Scientist: The target is a nitroreductase family protein: MQRDQEPPCGIHPLLAERFSPYAFDPSTVLDDHSLGLLLEAARWAPSAGNSQPWGFFTSRPGEPDHERVVRHLAPSSARWATDAALLVVTLARRHVGDTRLLYSEFADYDLGQAIAHMTVQAQAMGLAAHQFRAFDMEGLTKELGPNPGWVIISMIALGKAAEEPPERRDRRSVADLLSAPWSPSE

The starting binder is a nanobody: QVQLAESGGGLVQAGGSLRLSCAASGRGFSINAMGWFRQAPGKERDFVAGISWLSGETYYADSVKGRFTITRDNYKNTLYLQMDSLKPEDTAVYYCKGVFAIRGRPGLEEVWGQGTLVTVSS

Folding the sequences together gives this model.
Amino acid sequence: MQRDQEPPCGIHPLLAERFSPYAFDPSTVLDDHSLGLLLEAARWAPSAGNSQPWGFFTSRPGEPDHERVVRHLAPSSARWATDAALLVVTLARRHVGDTRLLYSEFADYDLGQAIAHMTVQAQAMGLAAHQFRAFDMEGLTKELGPNPGWVIISMIALGKAAEEPPERRDRRSVADLLSAPWSPSE
Amino acid sequence: QVQLAESGGGLVQAGGSLRLSCAASGRGFSINAMGWFRQAPGKERDFVAGISWLSGETYYADSVKGRFTITRDNYKNTLYLQMDSLKPEDTAVYYCKGVFAIRGRPGLEEVWGQGTLVTVSS
Repeated sequence: MQRDQEPPCGIHPLLAERFSPYAFDPSTVLDDHSLGLLLEAARWAPSAGNSQPWGFFTSRPGEPDHERVVRHLAPSSARWATDAALLVVTLARRHVGDTRLLYSEFADYDLGQAIAHMTVQAQAMGLAAHQFRAFDMEGLTKELGPNPGWVIISMIALGKAAEEPPERRDRRSVADLLSAPWSPSE
Repeated sequence: QVQLAESGGGLVQAGGSLRLSCAASGRGFSINAMGWFRQAPGKERDFVAGISWLSGETYYADSVKGRFTITRDNYKNTLYLQMDSLKPEDTAVYYCKGVFAIRGRPGLEEVWGQGTLVTVSS
């Protein structure tokens, strides 16, 4: 597999330069305006049938809700995520209330689009975002008590990166994106 | 703005069949999902069957799997429930529920039909 060293000229730098740090500057404070812009970026994502099946629970260091989130981090993520200026718990609406009727079959997919918008917006603001799953899902769900039909999907740590992007960033080639799902030609 | 109208209920002998229909009507909507629920006398409304409108993927309550078939006509905005091998315990008012995107509104809206009675006699 051939490694690409740098993205080609012509893609937006926000897409090319973003990365997921394992170190954040704990002195960075995210004000209400900046939090609003991150959520606004997510709000403008496309969704199937305009279903907008996404939700977020946010907390910043020093807020009462922050400890409610932090206590459910896995040891591996607690080492670095607690230094972020913001933790975002992401949720998808999978069902209509506590019934088995699906709200949208694309709920998780559309949440991913909203999160990608938020991530690019963070980069534009000089922040970095690291989405992760290393937390106690059952405990966090019980802690936050989302309405029936909503499911926690992931968490995002956002803040000023306290490390440089890796010098090398491995990506499969564009050709691989086109070929990988299919059997090779004879 | 979206209305659901069920039809096709009635009296049938055990072992018989019925086909329910639910037509969605109104202005400026699209369908995300539709499903059937039922409420037996003195009981809560229970899920019966659902369909993801775009993919056509179906799912059923265990009590009806293998006997009931949910389908849709995307062109007519109509949901169907074919009920075969009916049992007296299937006696209930059957309700259609839909999840709709309404033009110019954020999010999806949930709408119930008025219901159609199915009586299965022994």

With residues numbered sequentially along each chain, how does it sit?

Colleague: The structures and binding effects are all computed predictions, not measurements. The nanobody mainly grips a target loop running from Thr99 to Phe106. Its framework residues Phe37, Phe47 and Tyr60 meet the start of that loop, while CDR2 touches target Leu102, Glu105 and Phe106. CDR3 covers target Leu101 and Tyr103, and reaches target Arg93 and a second loop around Gly49.

Scientist: The first step makes A101P and G107D in CDR3. Binder Ala101 rests on target Gly49, and binder Gly107 grazes target Asn50 to Gln52 and Tyr103. What happens?

Colleague: Predicted binding is far weaker, with no reliable pose. Proline restricts the backbone and aspartate adds charge and bulk, so either could disturb CDR3.

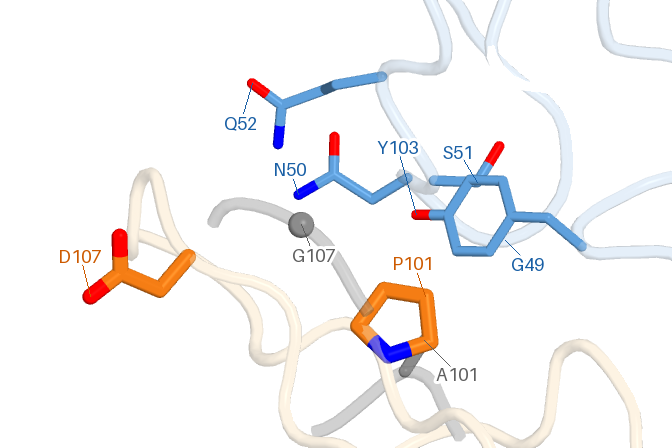
Edits A101P and G107D near target Gly49, Asn50 and Tyr103, with old side chains gray, new ones orange and target residues blue. Dashes in these pictures mark polar contacts in a single prediction; the discussion ignores those that don't recur across predictions.

Scientist: Binder Tyr59 in CDR2 lies against target Leu102 and hydrogen bonds to its backbone. What about Y59W?

Colleague: That makes predicted binding much weaker, and the nanobody's placement becomes uncertain. Tryptophan is still aromatic, but it lacks the hydroxyl and may be too large here.

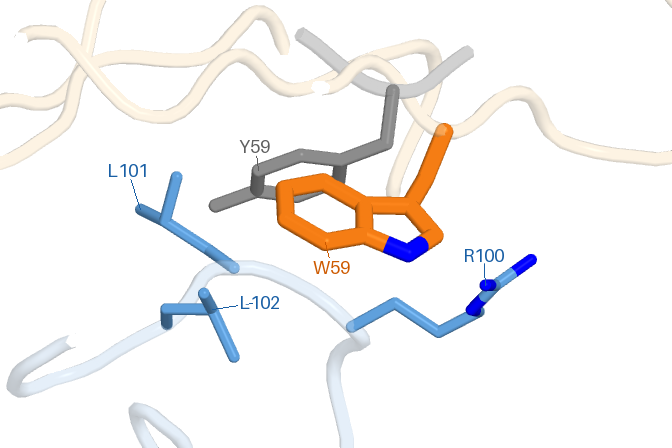
Edit Y59W beside target Arg100, Leu101 and Leu102.

Scientist: And Y59A with L108P? Binder Leu108 in CDR3 presses on target Ser51 and Tyr103, and its backbone hydrogen bonds to the latter.

Colleague: Predicted binding is far weaker, without a dependable pose. Alanine removes the ring and hydroxyl, while proline has no backbone NH to donate. Both are plausible causes.

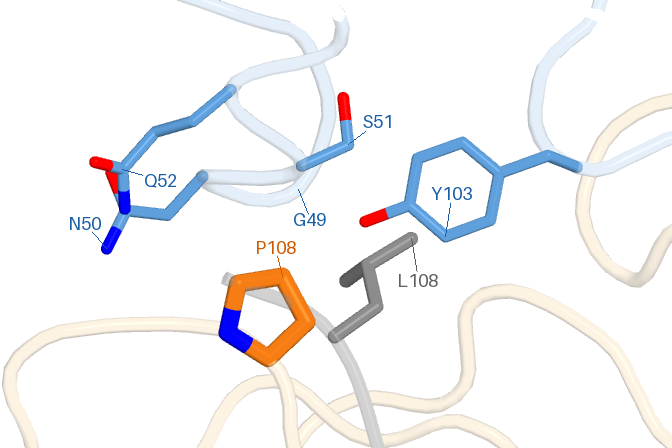
Edit L108P near target Ser51 and Tyr103.

Scientist: Next come G35N and Y59H. Binder Gly35 in CDR1 only brushes target Leu101.

Colleague: The pair gives much weaker predicted binding and no trustworthy structure. Histidine may fall short of the target Leu102 backbone, or asparagine may crowd the space glycine leaves.

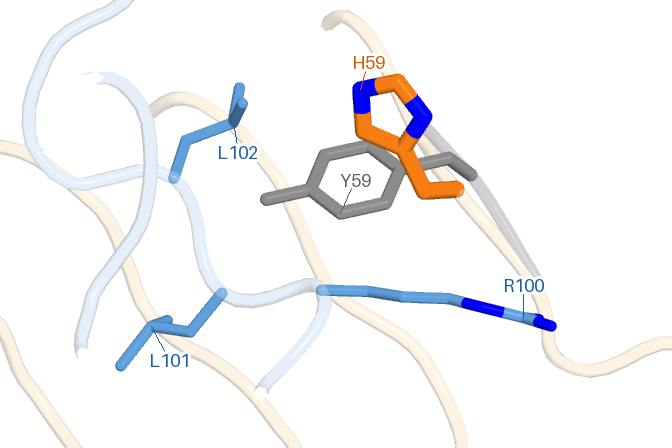
Edit Y59H alongside target Arg100, Leu101 and Leu102.

Scientist: How about N32T with P106Q? Binder Asn32 in CDR1 skims both target loops, including Tyr103, and binder Pro106 in CDR3 skims target Asn50 and Gln52.

Colleague: Predicted binding is far weaker, and no clear pose emerges. Such light contacts don't explain so large a loss.

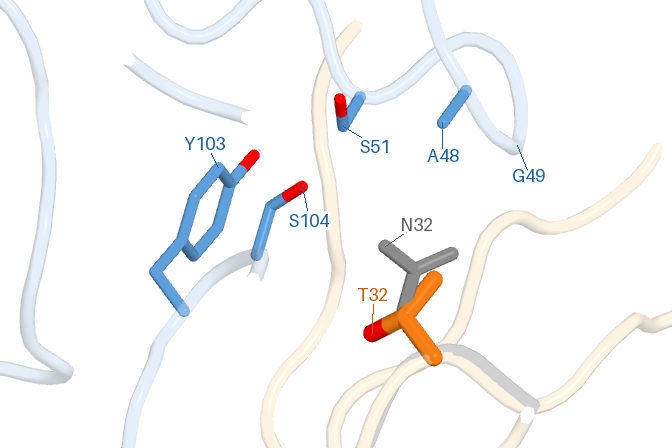
Edit N32T, overlaid on the earlier pose, near target Gly49, Tyr103 and Ser104.

Scientist: Binder Ala33 in CDR1 lightly touches target Leu101 and Leu102. What does A33S do?

Colleague: Predicted binding is stronger, so this becomes the working design. Ser33 hydrogen bonds to the backbone of target Leu102, although binder Leu54 loses its packing against target Phe106. The hydroxyl probably helps by pairing with a polar backbone group while adding little bulk.

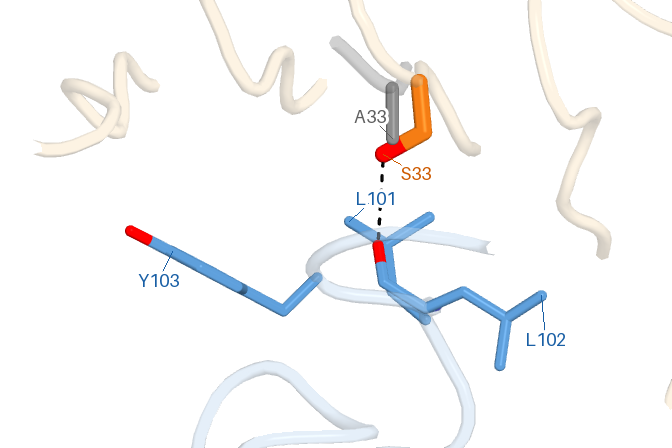
Edit A33S beside target Leu101, Leu102 and Tyr103.

Scientist: Binder Glu110 in CDR3 forms a salt bridge with target Arg93 and leans on target Val96. What about E110Y?

Colleague: Predicted binding is about the same, so the edit isn't kept. Tyrosine lies against target Val96 and Tyr103, and that extra packing may offset the lost salt bridge.

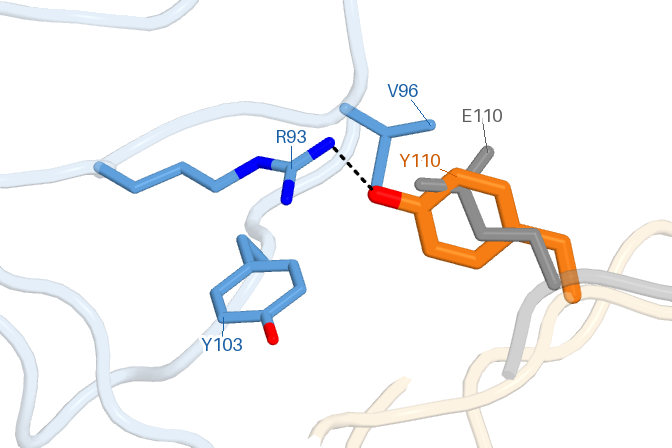
Edit E110Y among target Arg93, Val96 and Tyr103.

Scientist: Now S55T with L108G. Binder Ser55 in CDR2 hydrogen bonds to target Glu105, and binder Leu108 still holds target Ser51 and Tyr103.

Colleague: Much weaker binding is predicted, with no reliable placement. Losing leucine's nonpolar side chain is a likely cause, though threonine's part can't be separated out.

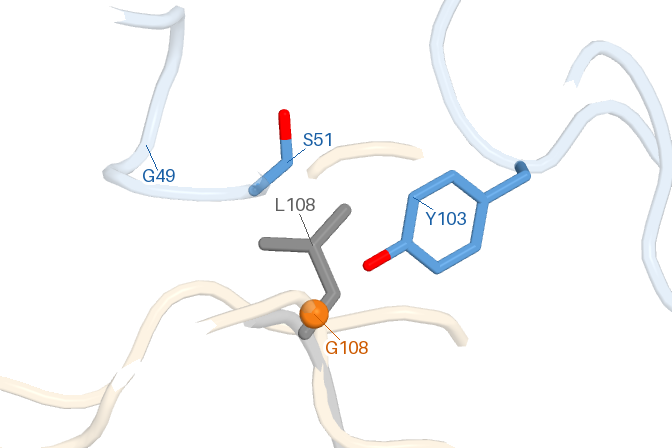
Edit L108G near target Gly49, Ser51 and Tyr103.

Scientist: In the working design, binder Gly107 and target Asn50 share a hydrogen bond between their backbones. How does G107F fare?

Colleague: Predicted binding is far weaker, and the pose is unresolved. This position probably needs glycine's small size or backbone freedom, which would also fit the step containing G107D.

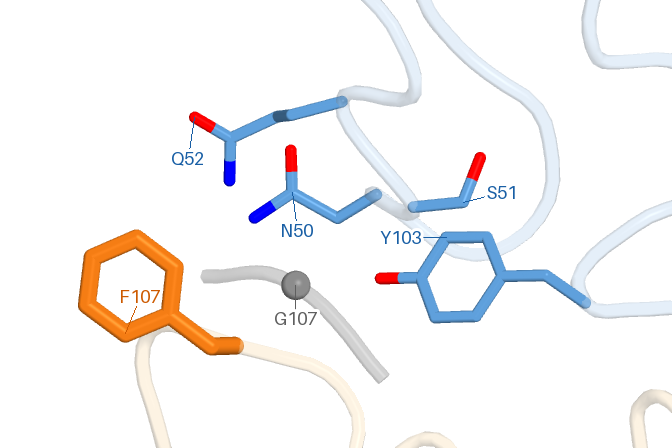
Edit G107F beside target Asn50, Ser51, Gln52 and Tyr103.

Scientist: What about V99G with L108E? Binder Val99 in CDR3 now sits against target Leu101, and binder Leu108 against target Ser51 and Tyr103.

Colleague: They leave predicted binding much weaker, without a credible pose. Both remove nonpolar side chains, and glutamate may also bury an unpaired charge.

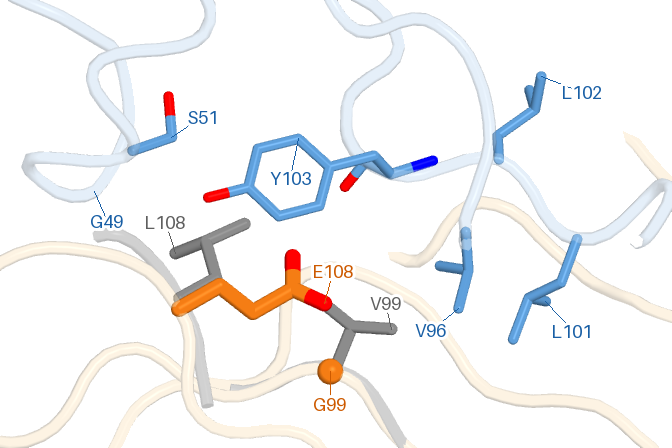
Edits L108E and V99G, overlaid on the earlier pose, near target Ser51, Leu101 and Tyr103.

Scientist: Then K97F and P106G, both in CDR3. Binder Lys97 lies along target Leu101, while binder Pro106 grazes target Asn50 and Gln52.

Colleague: Predicted binding is weaker. Phe97 contacts target Val96 and Leu101, and Gly106 stays peripheral. Nearby contacts rearrange: some appear, but binder Phe37 loses target Leu101 and binder Tyr59 loses its hydrogen bond. The new ring may be nudging the target loop out of position.

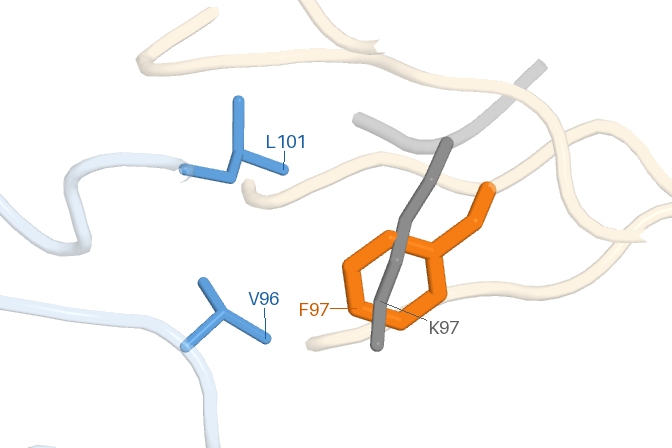
Edit K97F next to target Val96 and Leu101.

Scientist: And G107R with L108F, where the binder holds target Asn50, Ser51 and Tyr103?

Colleague: Predicted binding is far weaker, with no dependable structure. Replacing glycine could be enough to explain that, so phenylalanine's own effect is unknown.

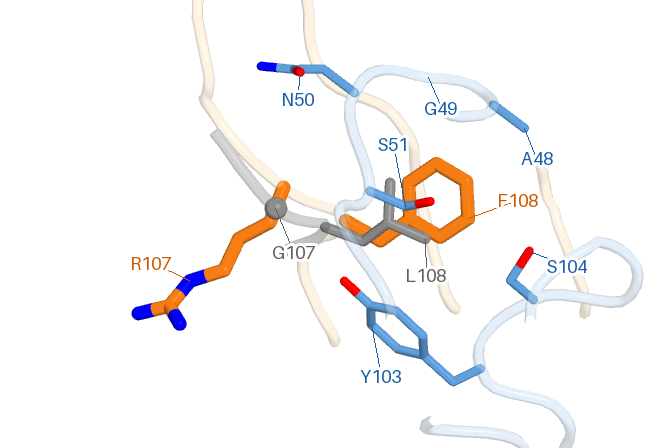
Edits L108F and G107R near target Asn50, Ser51 and Tyr103.

Scientist: This step combines S52L with E110Y. Binder Ser52 in CDR2 just reaches target Leu102 and Glu105, and binder Glu110 has its salt bridge to target Arg93.

Colleague: Stronger binding is predicted, and both edits enter the working design. Leu52 nestles against target Leu102 and Glu105, and Tyr110 against target Val96 and Tyr103. Since E110Y alone changes little, the gain probably comes from leucine filling space beside a nonpolar target residue, perhaps with tyrosine's help.

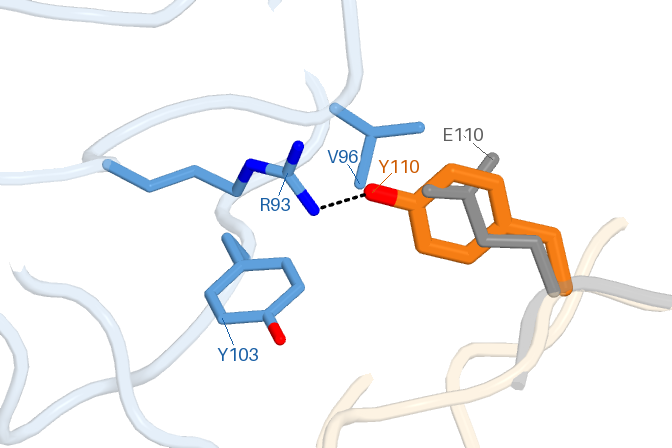
Edit E110Y beside target Arg93, Val96 and Tyr103.

Scientist: What about S55K with L108E? Binder Ser55 now only brushes target Glu105, while binder Leu108 keeps its contacts.

Colleague: Predicted binding is much weaker, and no pose is convincing. Both steps containing L108E fare this way, suggesting that charge is unwelcome against target Tyr103, though neither isolates the edit.

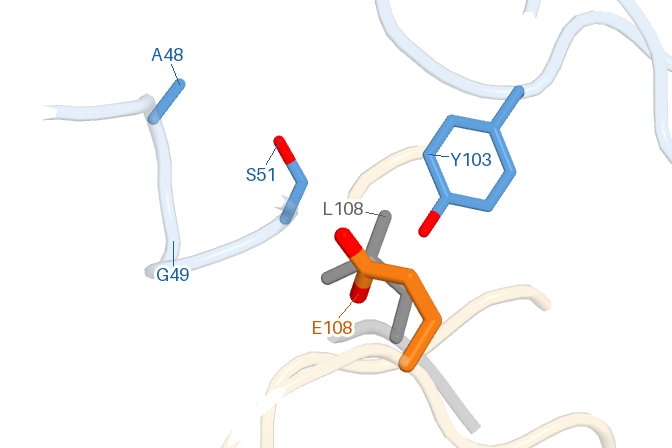
Edit L108E near target Gly49, Ser51 and Tyr103.

Scientist: Binder Lys97 still rests on target Leu101. What does K97R do?

Colleague: Predicted binding is essentially unchanged, and lysine stays. Arginine makes the same contact, so a long, flexible, positive side chain seems to fit either way.

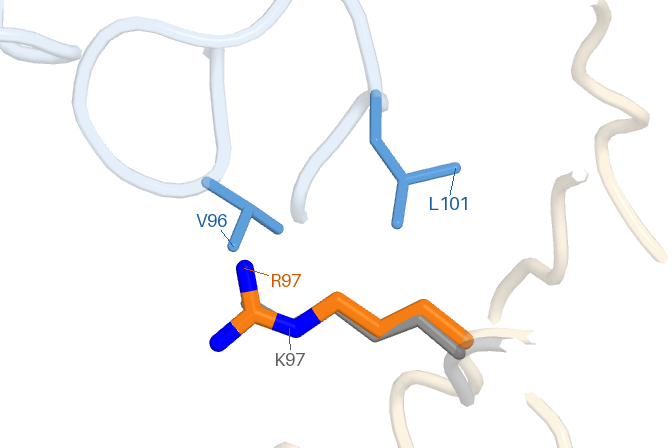
Edit K97R alongside target Val96 and Leu101.

Scientist: And N32S with P106S? Binder Asn32 now grazes target Tyr103 and Ser104, and binder Pro106 still skims target Asn50 and Gln52.

Colleague: Predicted binding is stronger, and the working design takes both. Ser32 hydrogen bonds to the target Tyr103 backbone, while Ser106 remains marginal. Binder Leu54 regains target Phe106, and binder Tyr59 adds packing against target Leu101. Small serines may fit where threonine and glutamine don't, but neither edit can be credited alone.

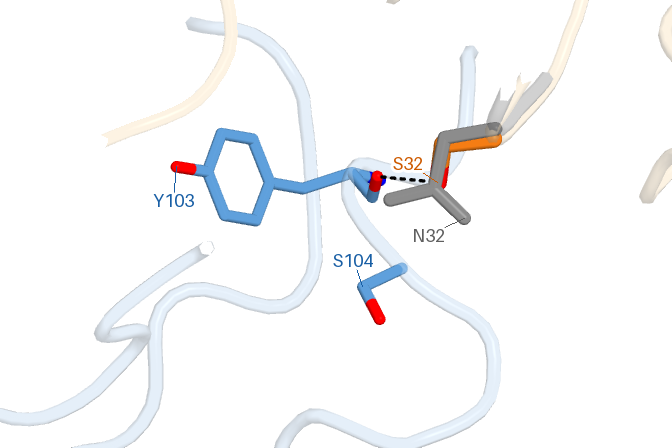
Edit N32S beside target Tyr103 and Ser104.

Scientist: What about L54F with V99S? Binder Leu54 in CDR2 contacts target Phe106, and binder Val99 contacts target Leu101.

Colleague: Predicted binding is far weaker. Phe54 merely brushes target Glu105, and Ser99 trades its packing for a hydrogen bond to the target Tyr103 backbone. That bond apparently can't make up for the lost nonpolar contacts.

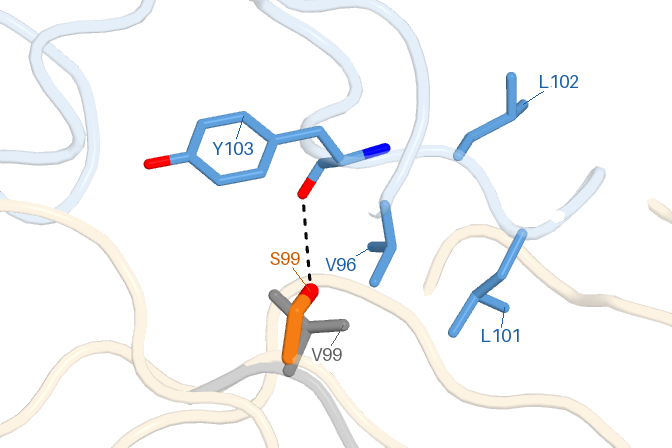
Edit V99S near target Val96, Leu101 and Tyr103.

Scientist: Which design comes out best overall?

Colleague: The one carrying N32S, A33S, S52L, P106S and E110Y. Its predicted binding is far stronger than the starting design's, and its interface is modelled with confidence.

Its sequence is: QVQLAESGGGLVQAGGSLRLSCAASGRGFSISSMGWFRQAPGKERDFVAGILWLSGETYYADSVKGRFTITRDNYKNTLYLQMDSLKPEDTAVYYCKGVFAIRGRSGLEYVWGQGTLVTVSS

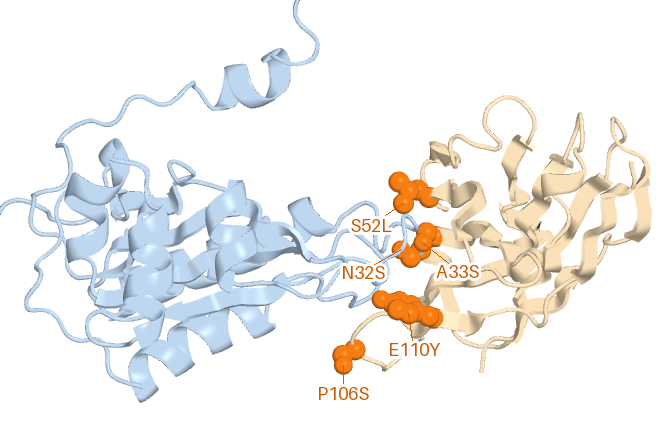
The whole final complex, with the target pale blue, the binder pale orange and side chains that differ from the start as orange spheres.

Scientist: So what does this target want from a binder?

Colleague: The predictions favor nonpolar packing around target Leu101, Leu102, Tyr103 and Phe106, together with hydrogen bonds to that loop's backbone. On the binder, the packing comes from aromatic Phe37 and Phe47, aliphatic Leu52, Leu54, Val99 and Leu108, and lysine or arginine at 97. The hydrogen bonds come from small hydroxyl side chains at 32 and 33 and the longer reach of Tyr59. Binder Gly107 lets CDR3 meet the backbone of target Asn50. Binder position 110 accepts glutamate or tyrosine, the latter hydrogen bonding to target Arg93 in the final design.

The predictions argue against replacing binder Tyr59 or Gly107. Less certainly, because those edits come in pairs, they also disfavor replacing binder Leu108, putting a ring at 54 or 97, and giving up the nonpolar side chain at 99.